# Side-chain substitutions in a minibinder against RutR

The target was the HTH-type transcriptional regulator RutR from *Corynebacterium*.

Target sequence: MRPNKKEQILRTAVQMIGAHGLEALTFESLAEASGFSKSGLIYHFPSRHELLLSIHRHLAQEWEEDLISFAGGPAAEMNQATRLRASVLSMSQTATRADLLVALDAPSHPDFRAVWATVNQRWMPSPMQINDDPTRRAAYLVQLMADGLWVHDHIHEDPLTPEQRGALAEAILAMIPEG

Starting minibinder: HLSEAEKSEMYRQIRQMVRRVLEMSDEEAKAEVYSLLRQMATAIYLGDGERYDELKARAQAIIDQGARDDAAARQ

Predicted complex (target, then binder):
């Protein structure tokens, strides 16, 4: 089956975000990097908003595909502990700069938030009732620790060594409630 | 021992396989591929490239057979 032209353009855009930041992404710069004409890009993405929305969708889909692989199947077929384990394992690696910048952009528009909410609702523990339910609180704490592991090397001067990262990931996994 | 570039390519391969398995109609074959994909993802996490390659070959064979079977069923 032939590669999707739209997907090829989106992969180039993600690489550019990682290399130069979100604000460097324009139809002109994307045309130069992708080899598509500016009019060809506008045919696929009629506005910067639609381009950004498509980037959010692309990365959210890739993240869910990673979660499916770590869990051994779709979220609906998994229990909560298995979904949470998949989340920890997927986030045990350092975020790419592109993933981090796009994640920070998600709150800027309700359309972007909605894309990520769809995946989060299937996979992540809810913050609902964490004041009253110790099992829900423990699950949510595990997710917060995974988030921290994922962003750590971007906000601290000294990156974790592979040995430190592995030990922390295993410790976090051991805290998953098995209820 | 896996470099960051090697891991990135392996996750890209896994994502392509997930897209393929989601389209499969044979539920027993799908379950087998999902189990192999989980073992592949774990092999990346553990840095075991040889194990990853072995699992990938098995998963790809099942996916390819599923696609042929689905195409034949449409005839």
């Amino acid at each position: 089956m032939r590669p999707n032209k739209k997907e090829q353009i989106l992969r180039t855009a993600v690489q550019m975000i990682g290399a130069h930041g979100l604000e460097a992404l324009t139809f002109e710069s994307l045309a130069e990097a992708s080899g598509f004409s500016k009019s060809g890009l506008i045919y696929h993405f009629p506005s910067r908003h639609e381009l950004l929305l498509s980037i959010h969708r692309h990365l959210a889909q890739e993240w869910e595909e990673d979660l499916i692989s770590f869990a051994g199947g779709p979220a609906a077929e998994m229990n909560q502990a298995t979904r949470l384990r998949a989340s920890v394992l997927s986030m045990s690696q350092t975020a790419t700069r592109a993933d981090l910048l796009v994640a920070l952009d998600a709150p800027s528009h309700p359309d972007f938030r909605a894309v990520w909410a769809t995946v989060n609702q299937r996979w992540m523990p809810s913050p609902m009732q964490i004041n009253d339910d110790p099992t829900r609180r423990a699950a949510y704490l595990v997710q917060l620790m995974a988030d921290g592991l994922w962003v750590h090397d971007h906000i601290h001067e000294d990156p974790l060594t592979p040995e430190q990262r592995g030990a922390l990931a295993e410790a976090i996994l051991a805290m998953i409630p098995e209820g | 021992h896996l470099s960051e570039a090697e891991k990135s390519e392996m996750y890209r391969q896994i994502r392509q396989m997930v897209r393929r398995v989601l389209e499969m109609s044979d539920e027993e074959a799908k379950a087998e591929v999902y189990s192999l994909l989980r073992q592949m993802a774990t092999a990346i996490y553990l840095g075991d490239g040889e194990r990853y390659d072995e699992l990938k070959a098995r998963a790809q064979a099942i996916i390819d057979q599923g696609a042929r079977d689905d195409a034949a069923a449409r005839q």

All structures and rankings were predictions drawn from a modelled interface, not measurements.

## The acidic helix and its adjoining loop

The first round changed binder Arg15 to Tyr and Arg38 to Met, and the variant ranked far worse than the starting design. Arg15, in helix 1, had formed salt bridges with target Glu62 and Asp66, while Arg38, in helix 2, lay against target Gly72. Both substitutions removed positive charge near an acidic surface, a plausible cost, although the variant could not be placed reliably.

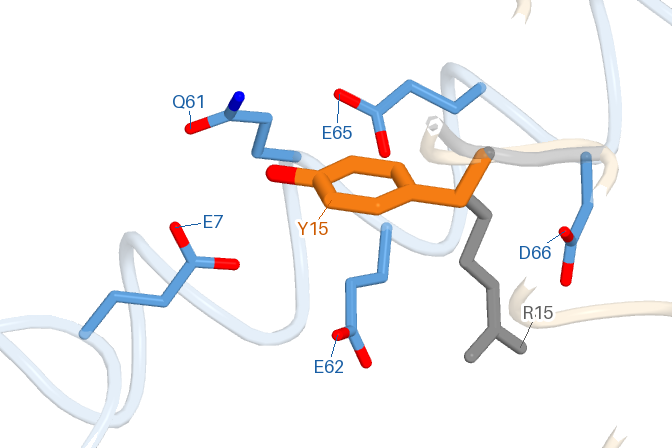
Arg15 to Tyr, overlaid on the parent pose near target Glu62, Glu65 and Asp66, with the old side chain gray, the new one orange and target residues blue. Only one of the repeated predictions is pictured each time, with dashes for its possible hydrogen bonds; a bond that most other predictions lack is treated as absent in the text.

Arg15 to Leu with Val18 to Ala also ranked far worse, giving no dependable pose. Leucine could not form the salt bridges, and alanine probably filled less of the space that Val18, in helix 1, had occupied against target Glu65 and Ile68.

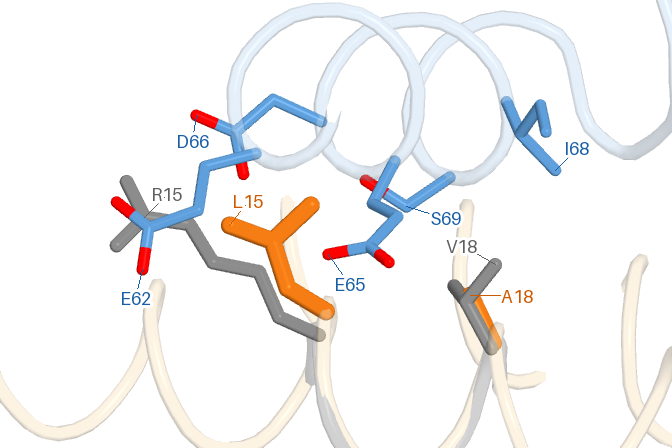
Arg15 to Leu and Val18 to Ala, overlaid on the parent pose near target Glu62, Glu65 and Ile68.

The next round paired Arg15 to Phe with Arg38 to His and ranked far worse. Its binding mode was uncertain, but an uncharged ring at position 15 would be a poor partner for the target's carboxylates.

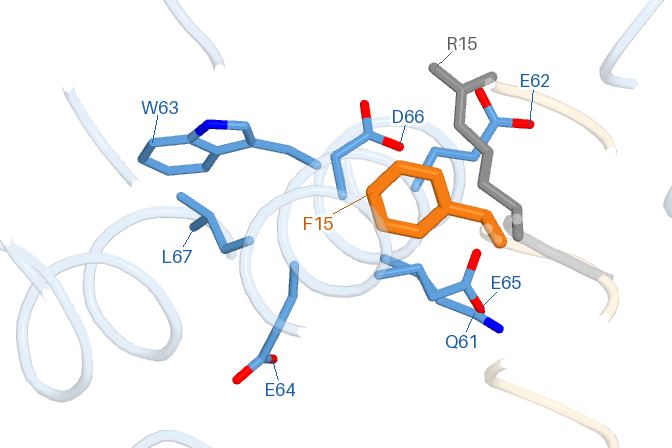
Arg15 to Phe, superimposed on the parent pose beside target Glu62, Glu65 and Asp66.

Changing Arg15 to Asn and Tyr45 to His likewise gave a far worse rank and no convincing complex. Tyr45, in helix 2, had rested against target Leu89 and Ala169 and hydrogen-bonded to Glu170. Both replacements were polar, but perhaps too short to reach the former partners.

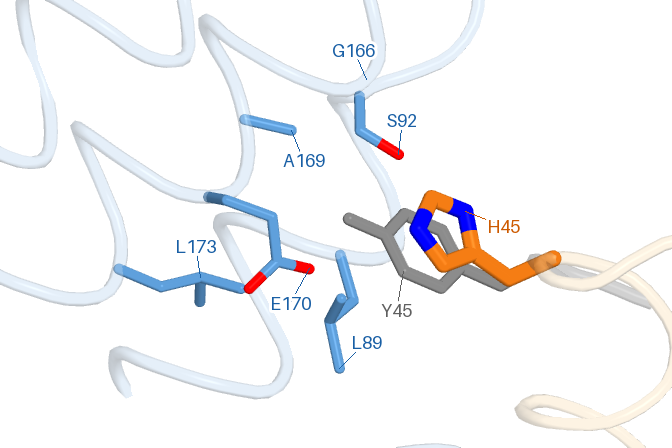
Tyr45 to His, overlaid on the parent pose near target Leu89, Ala169 and Glu170.

With Arg19 to Asp and Tyr34 to Leu, the design ranked far worse. Arg19, in helix 1, had formed salt bridges with target Glu7 and Glu65, which aspartate would be expected to repel. Tyr34, in helix 2, had covered target Ile68 and the Gly72–Pro74 loop, where exposed backbone may suit a flat ring. The new contacts could not be established.

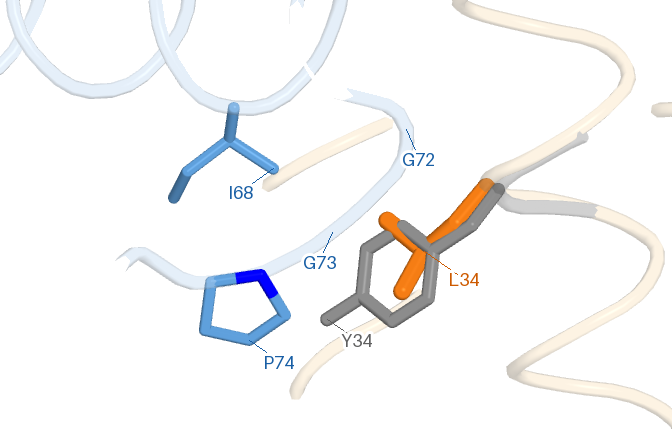
Tyr34 to Leu, superimposed on the parent pose beside target Ile68 and Gly72–Pro74.

## The surface around target Phe70

Tyr11 to Met together with Arg38 to Lys ranked far worse. Tyr11, in helix 1, had contacted target Phe70 and hydrogen-bonded to Gln93. Since lysine preserved the charge, losing the ring or arginine's shape may have mattered, but no trustworthy pose distinguished these explanations.

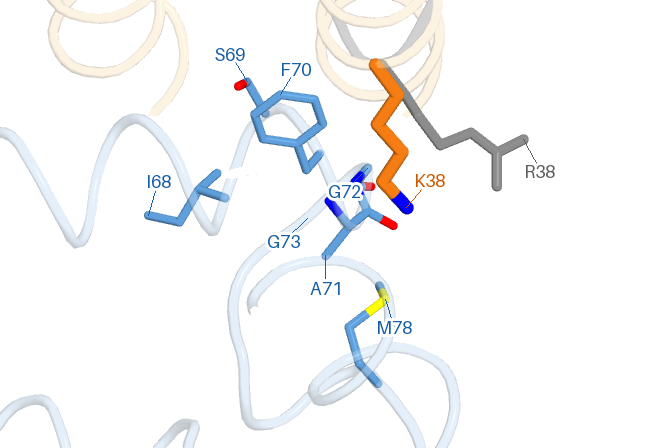
Arg38 to Lys, overlaid on the parent pose near target Ser69, Phe70 and Gly72.

Tyr11 to His, Thr42 to Glu and Leu46 to Ala together ranked better, and this variant became the parent sequence. His11 kept a ring against target Phe70 but gave up Gln93, while positions 42 and 46, in helix 2, had no persistent target contact before or after. Binder Ala41 lost its contact with target Ser69, and binder Glu27 approached the similarly charged target Glu77. These contacts did not explain the gain.

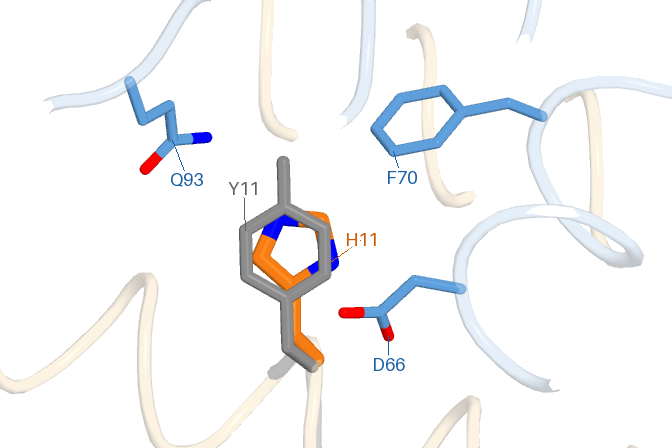
Tyr11 to His beside target Asp66, Phe70 and Q93.

## The contact faces of binder helices 1 and 2

Arg15 to Leu combined with Tyr34 to Gln ranked far worse than the new parent sequence. No reliable pose emerged, plausibly because the binder had lost both its charged partner for target Glu62 and Asp66 and its ring over the target loop.

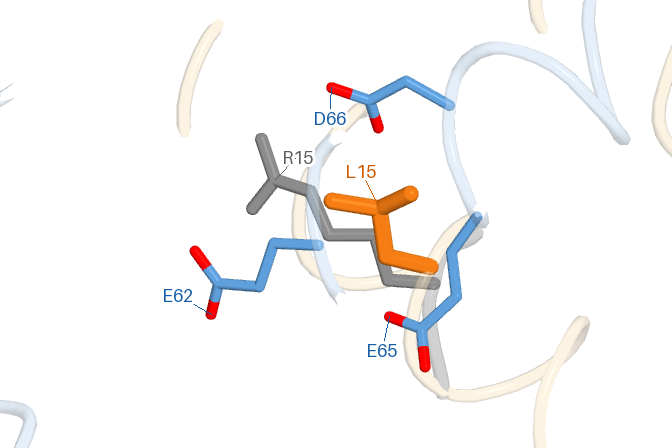
Arg15 to Leu, overlaid on the parent pose near target Glu62, Glu65 and Asp66.

The single substitution Tyr45 to Lys ranked far worse and left the placement unresolved. Tyrosine had hydrogen-bonded to target Glu170. Lysine might have paired with that residue, but its charge was probably ill suited to the nonpolar surroundings of target Leu89.

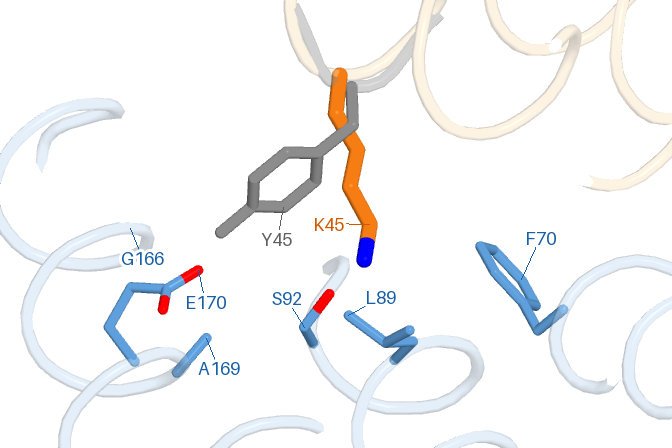
Tyr45 to Lys, superimposed on the parent pose near target Phe70, Leu89 and Glu170.

Val18 to Lys, also made alone, ranked far worse. Valine had fitted against target Glu65 and Ile68. Although the new contacts were uncertain, the result suggested that this position needed compact nonpolar packing more than another positive charge.

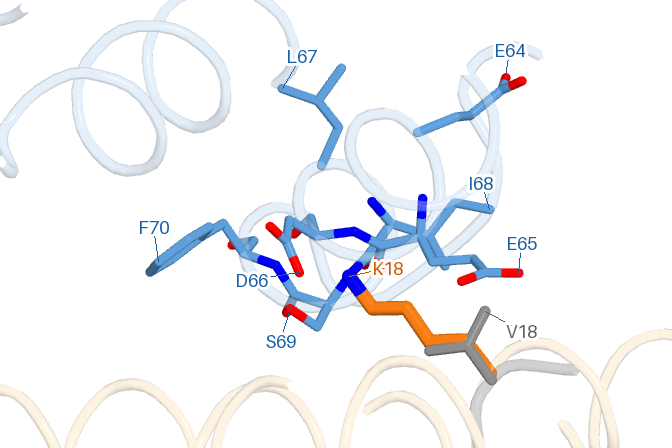
Val18 to Lys, overlaid on the parent pose beside target Glu65 and Ile68.

A round combining Arg15 to Lys with Leu37 to Tyr ranked far worse, without a credible pose. Lysine may have spanned target Glu62 and Asp66 less well than arginine's broad guanidinium group. Alternatively, tyrosine may have crowded the interface where Leu37, in helix 2, had only grazed target Ser69.

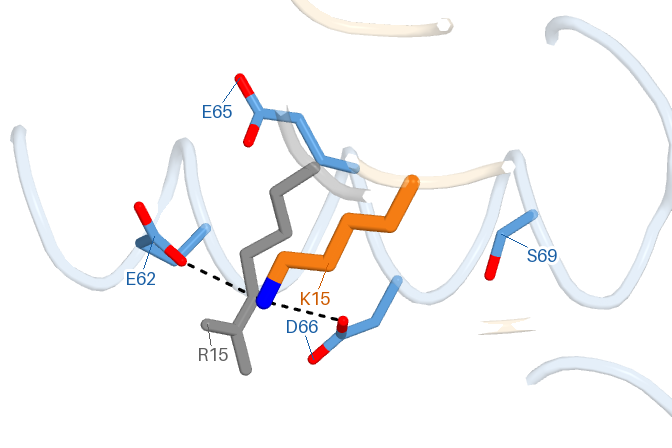
Arg15 to Lys near target Glu62, Glu65, Asp66 and Ser69.

His11 to Lys, with the reversion of Glu42 to Thr, ranked worse. Lys11 left target Phe70 and merely brushed Gln93, and position 42 still had no lasting contact. Binder Tyr45 also lost its hydrogen bond to target Glu170, so either lost interaction could have contributed.

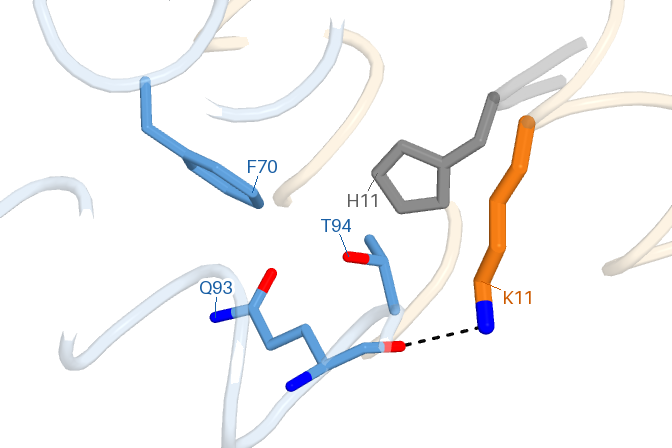
His11 to Lys beside target Phe70, Gln93 and Thr94.

## The periphery and the length of binder helix 2

Leu22 to Met ranked better and was carried forward. Neither side chain at this helix 1 position made sustained contact with the target, so the benefit may have been indirect.

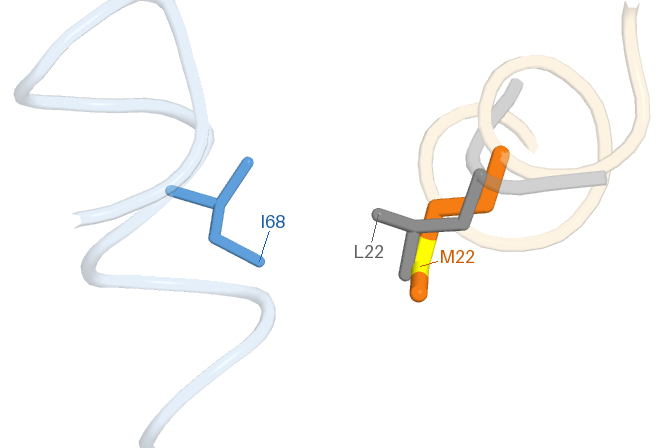
Leu22 to Met with target Ile68.

Against this parent sequence, Ile14 to His with Tyr34 to Gln ranked far worse. Ile14, in helix 1, had lightly touched target Ser69, whereas Tyr34 had lain across target Ile68 and the loop. Added polarity at position 14 or removal of the ring could explain why no well-defined complex was predicted.

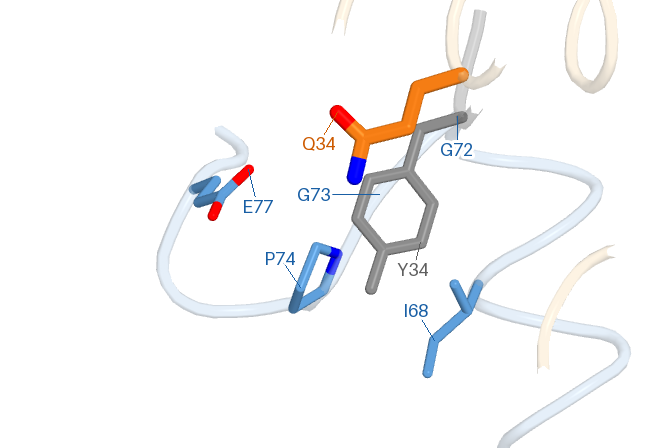
Tyr34 to Gln near target Ile68, Gly72–Pro74 and Glu77.

Tyr45 to Ile with Asp69 to Glu ranked better, and both entered the parent sequence. Ile45 gave up the hydrogen bond to target Glu170, kept contact with Leu89 and added Phe70 and Gln93. Binder position 69, in helix 3, had no regular target contact in either form. Better nonpolar packing was a reasonable explanation, though the substitutions were never separated.

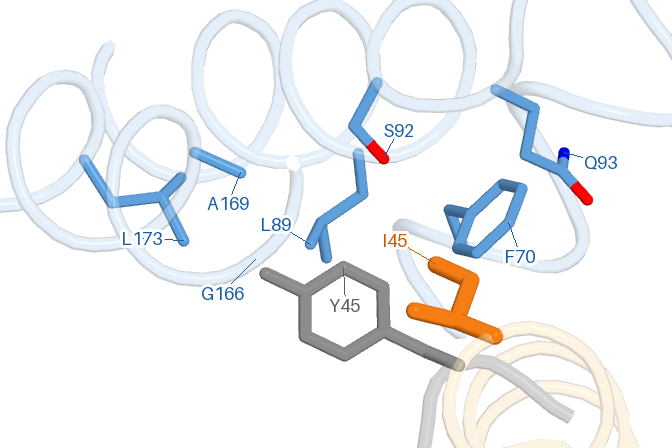
Tyr45 to Ile among target Phe70, Leu89 and Gln93.

The pair Asp26 to Asn and Ala31 to Pro ranked better and was retained. Neither position, in a binder loop and early in helix 2 respectively, engaged the target consistently before or after. Binder Arg15 gained packing against target Asp66, perhaps through a small shift in the helices.

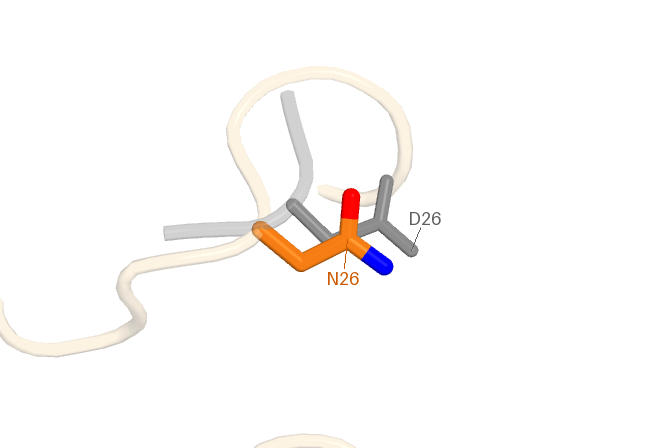
Asp26 to Asn, with the old binder overlaid on the new pose and no target residue near enough to draw.

Arg19 to Ile, Tyr34 to Ile and Arg38 to Asn together ranked far worse and were discarded. Arg19 had paired with target Glu7 and Glu65, Tyr34 had covered the loop, and Arg38 had contacted target Phe70 and Gly72. The pose was undetermined, but these losses presumably outweighed any relief of repulsion between binder Arg38 and target Arg85.

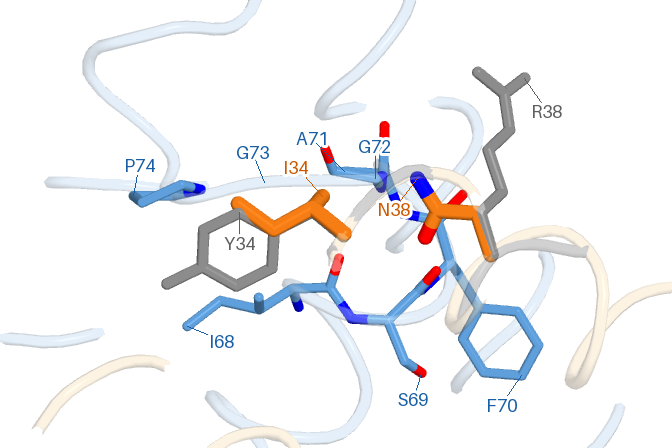
Arg38 to Asn and Tyr34 to Ile, overlaid on the parent pose near target Ile68, Phe70 and Gly72–Pro74.

## The interface as a whole

The best design had the sequence: HLSEAEKSEMHRQIRQMVRRVMEMSNEEAKPEVYSLLRQMAEAIIAGDGERYDELKARAQAIIDQGAREDAAARQ

It ranked far better than the start and carried His11, Met22, Asn26, Pro31, Glu42, Ile45, Ala46 and Glu69. In its model, binder His11 contacted target Phe70 and Thr94, and Ile45 contacted target Leu89 and Gln93. Binder Arg15 retained its salt bridge to target Asp66, and Glu42 formed one with target Arg85.

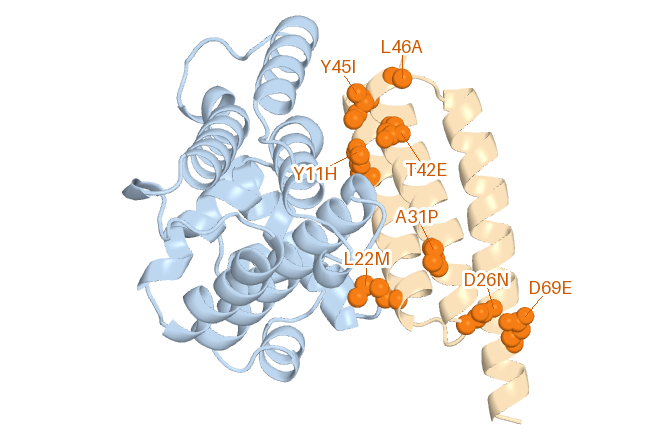
The final complex, with the target pale blue, the binder pale orange and side chains that differ from the start as orange spheres.

The predictions favored arginines at binder positions 15 and 19 facing the target's acidic residues, a compact nonpolar residue at 18, and Tyr34 and Arg38 along the target loop. Support for positions 15, 19, 34 and 38 came only from combined substitutions. Around target Phe70 and Leu89, the better designs kept a ring at position 11 and an uncharged packing residue, ultimately isoleucine, at 45. The predictions argued against removing the helix 1 salt bridges, replacing the Tyr34 ring, or placing lysine at packing positions 18 and 45, even with a target carboxylate nearby.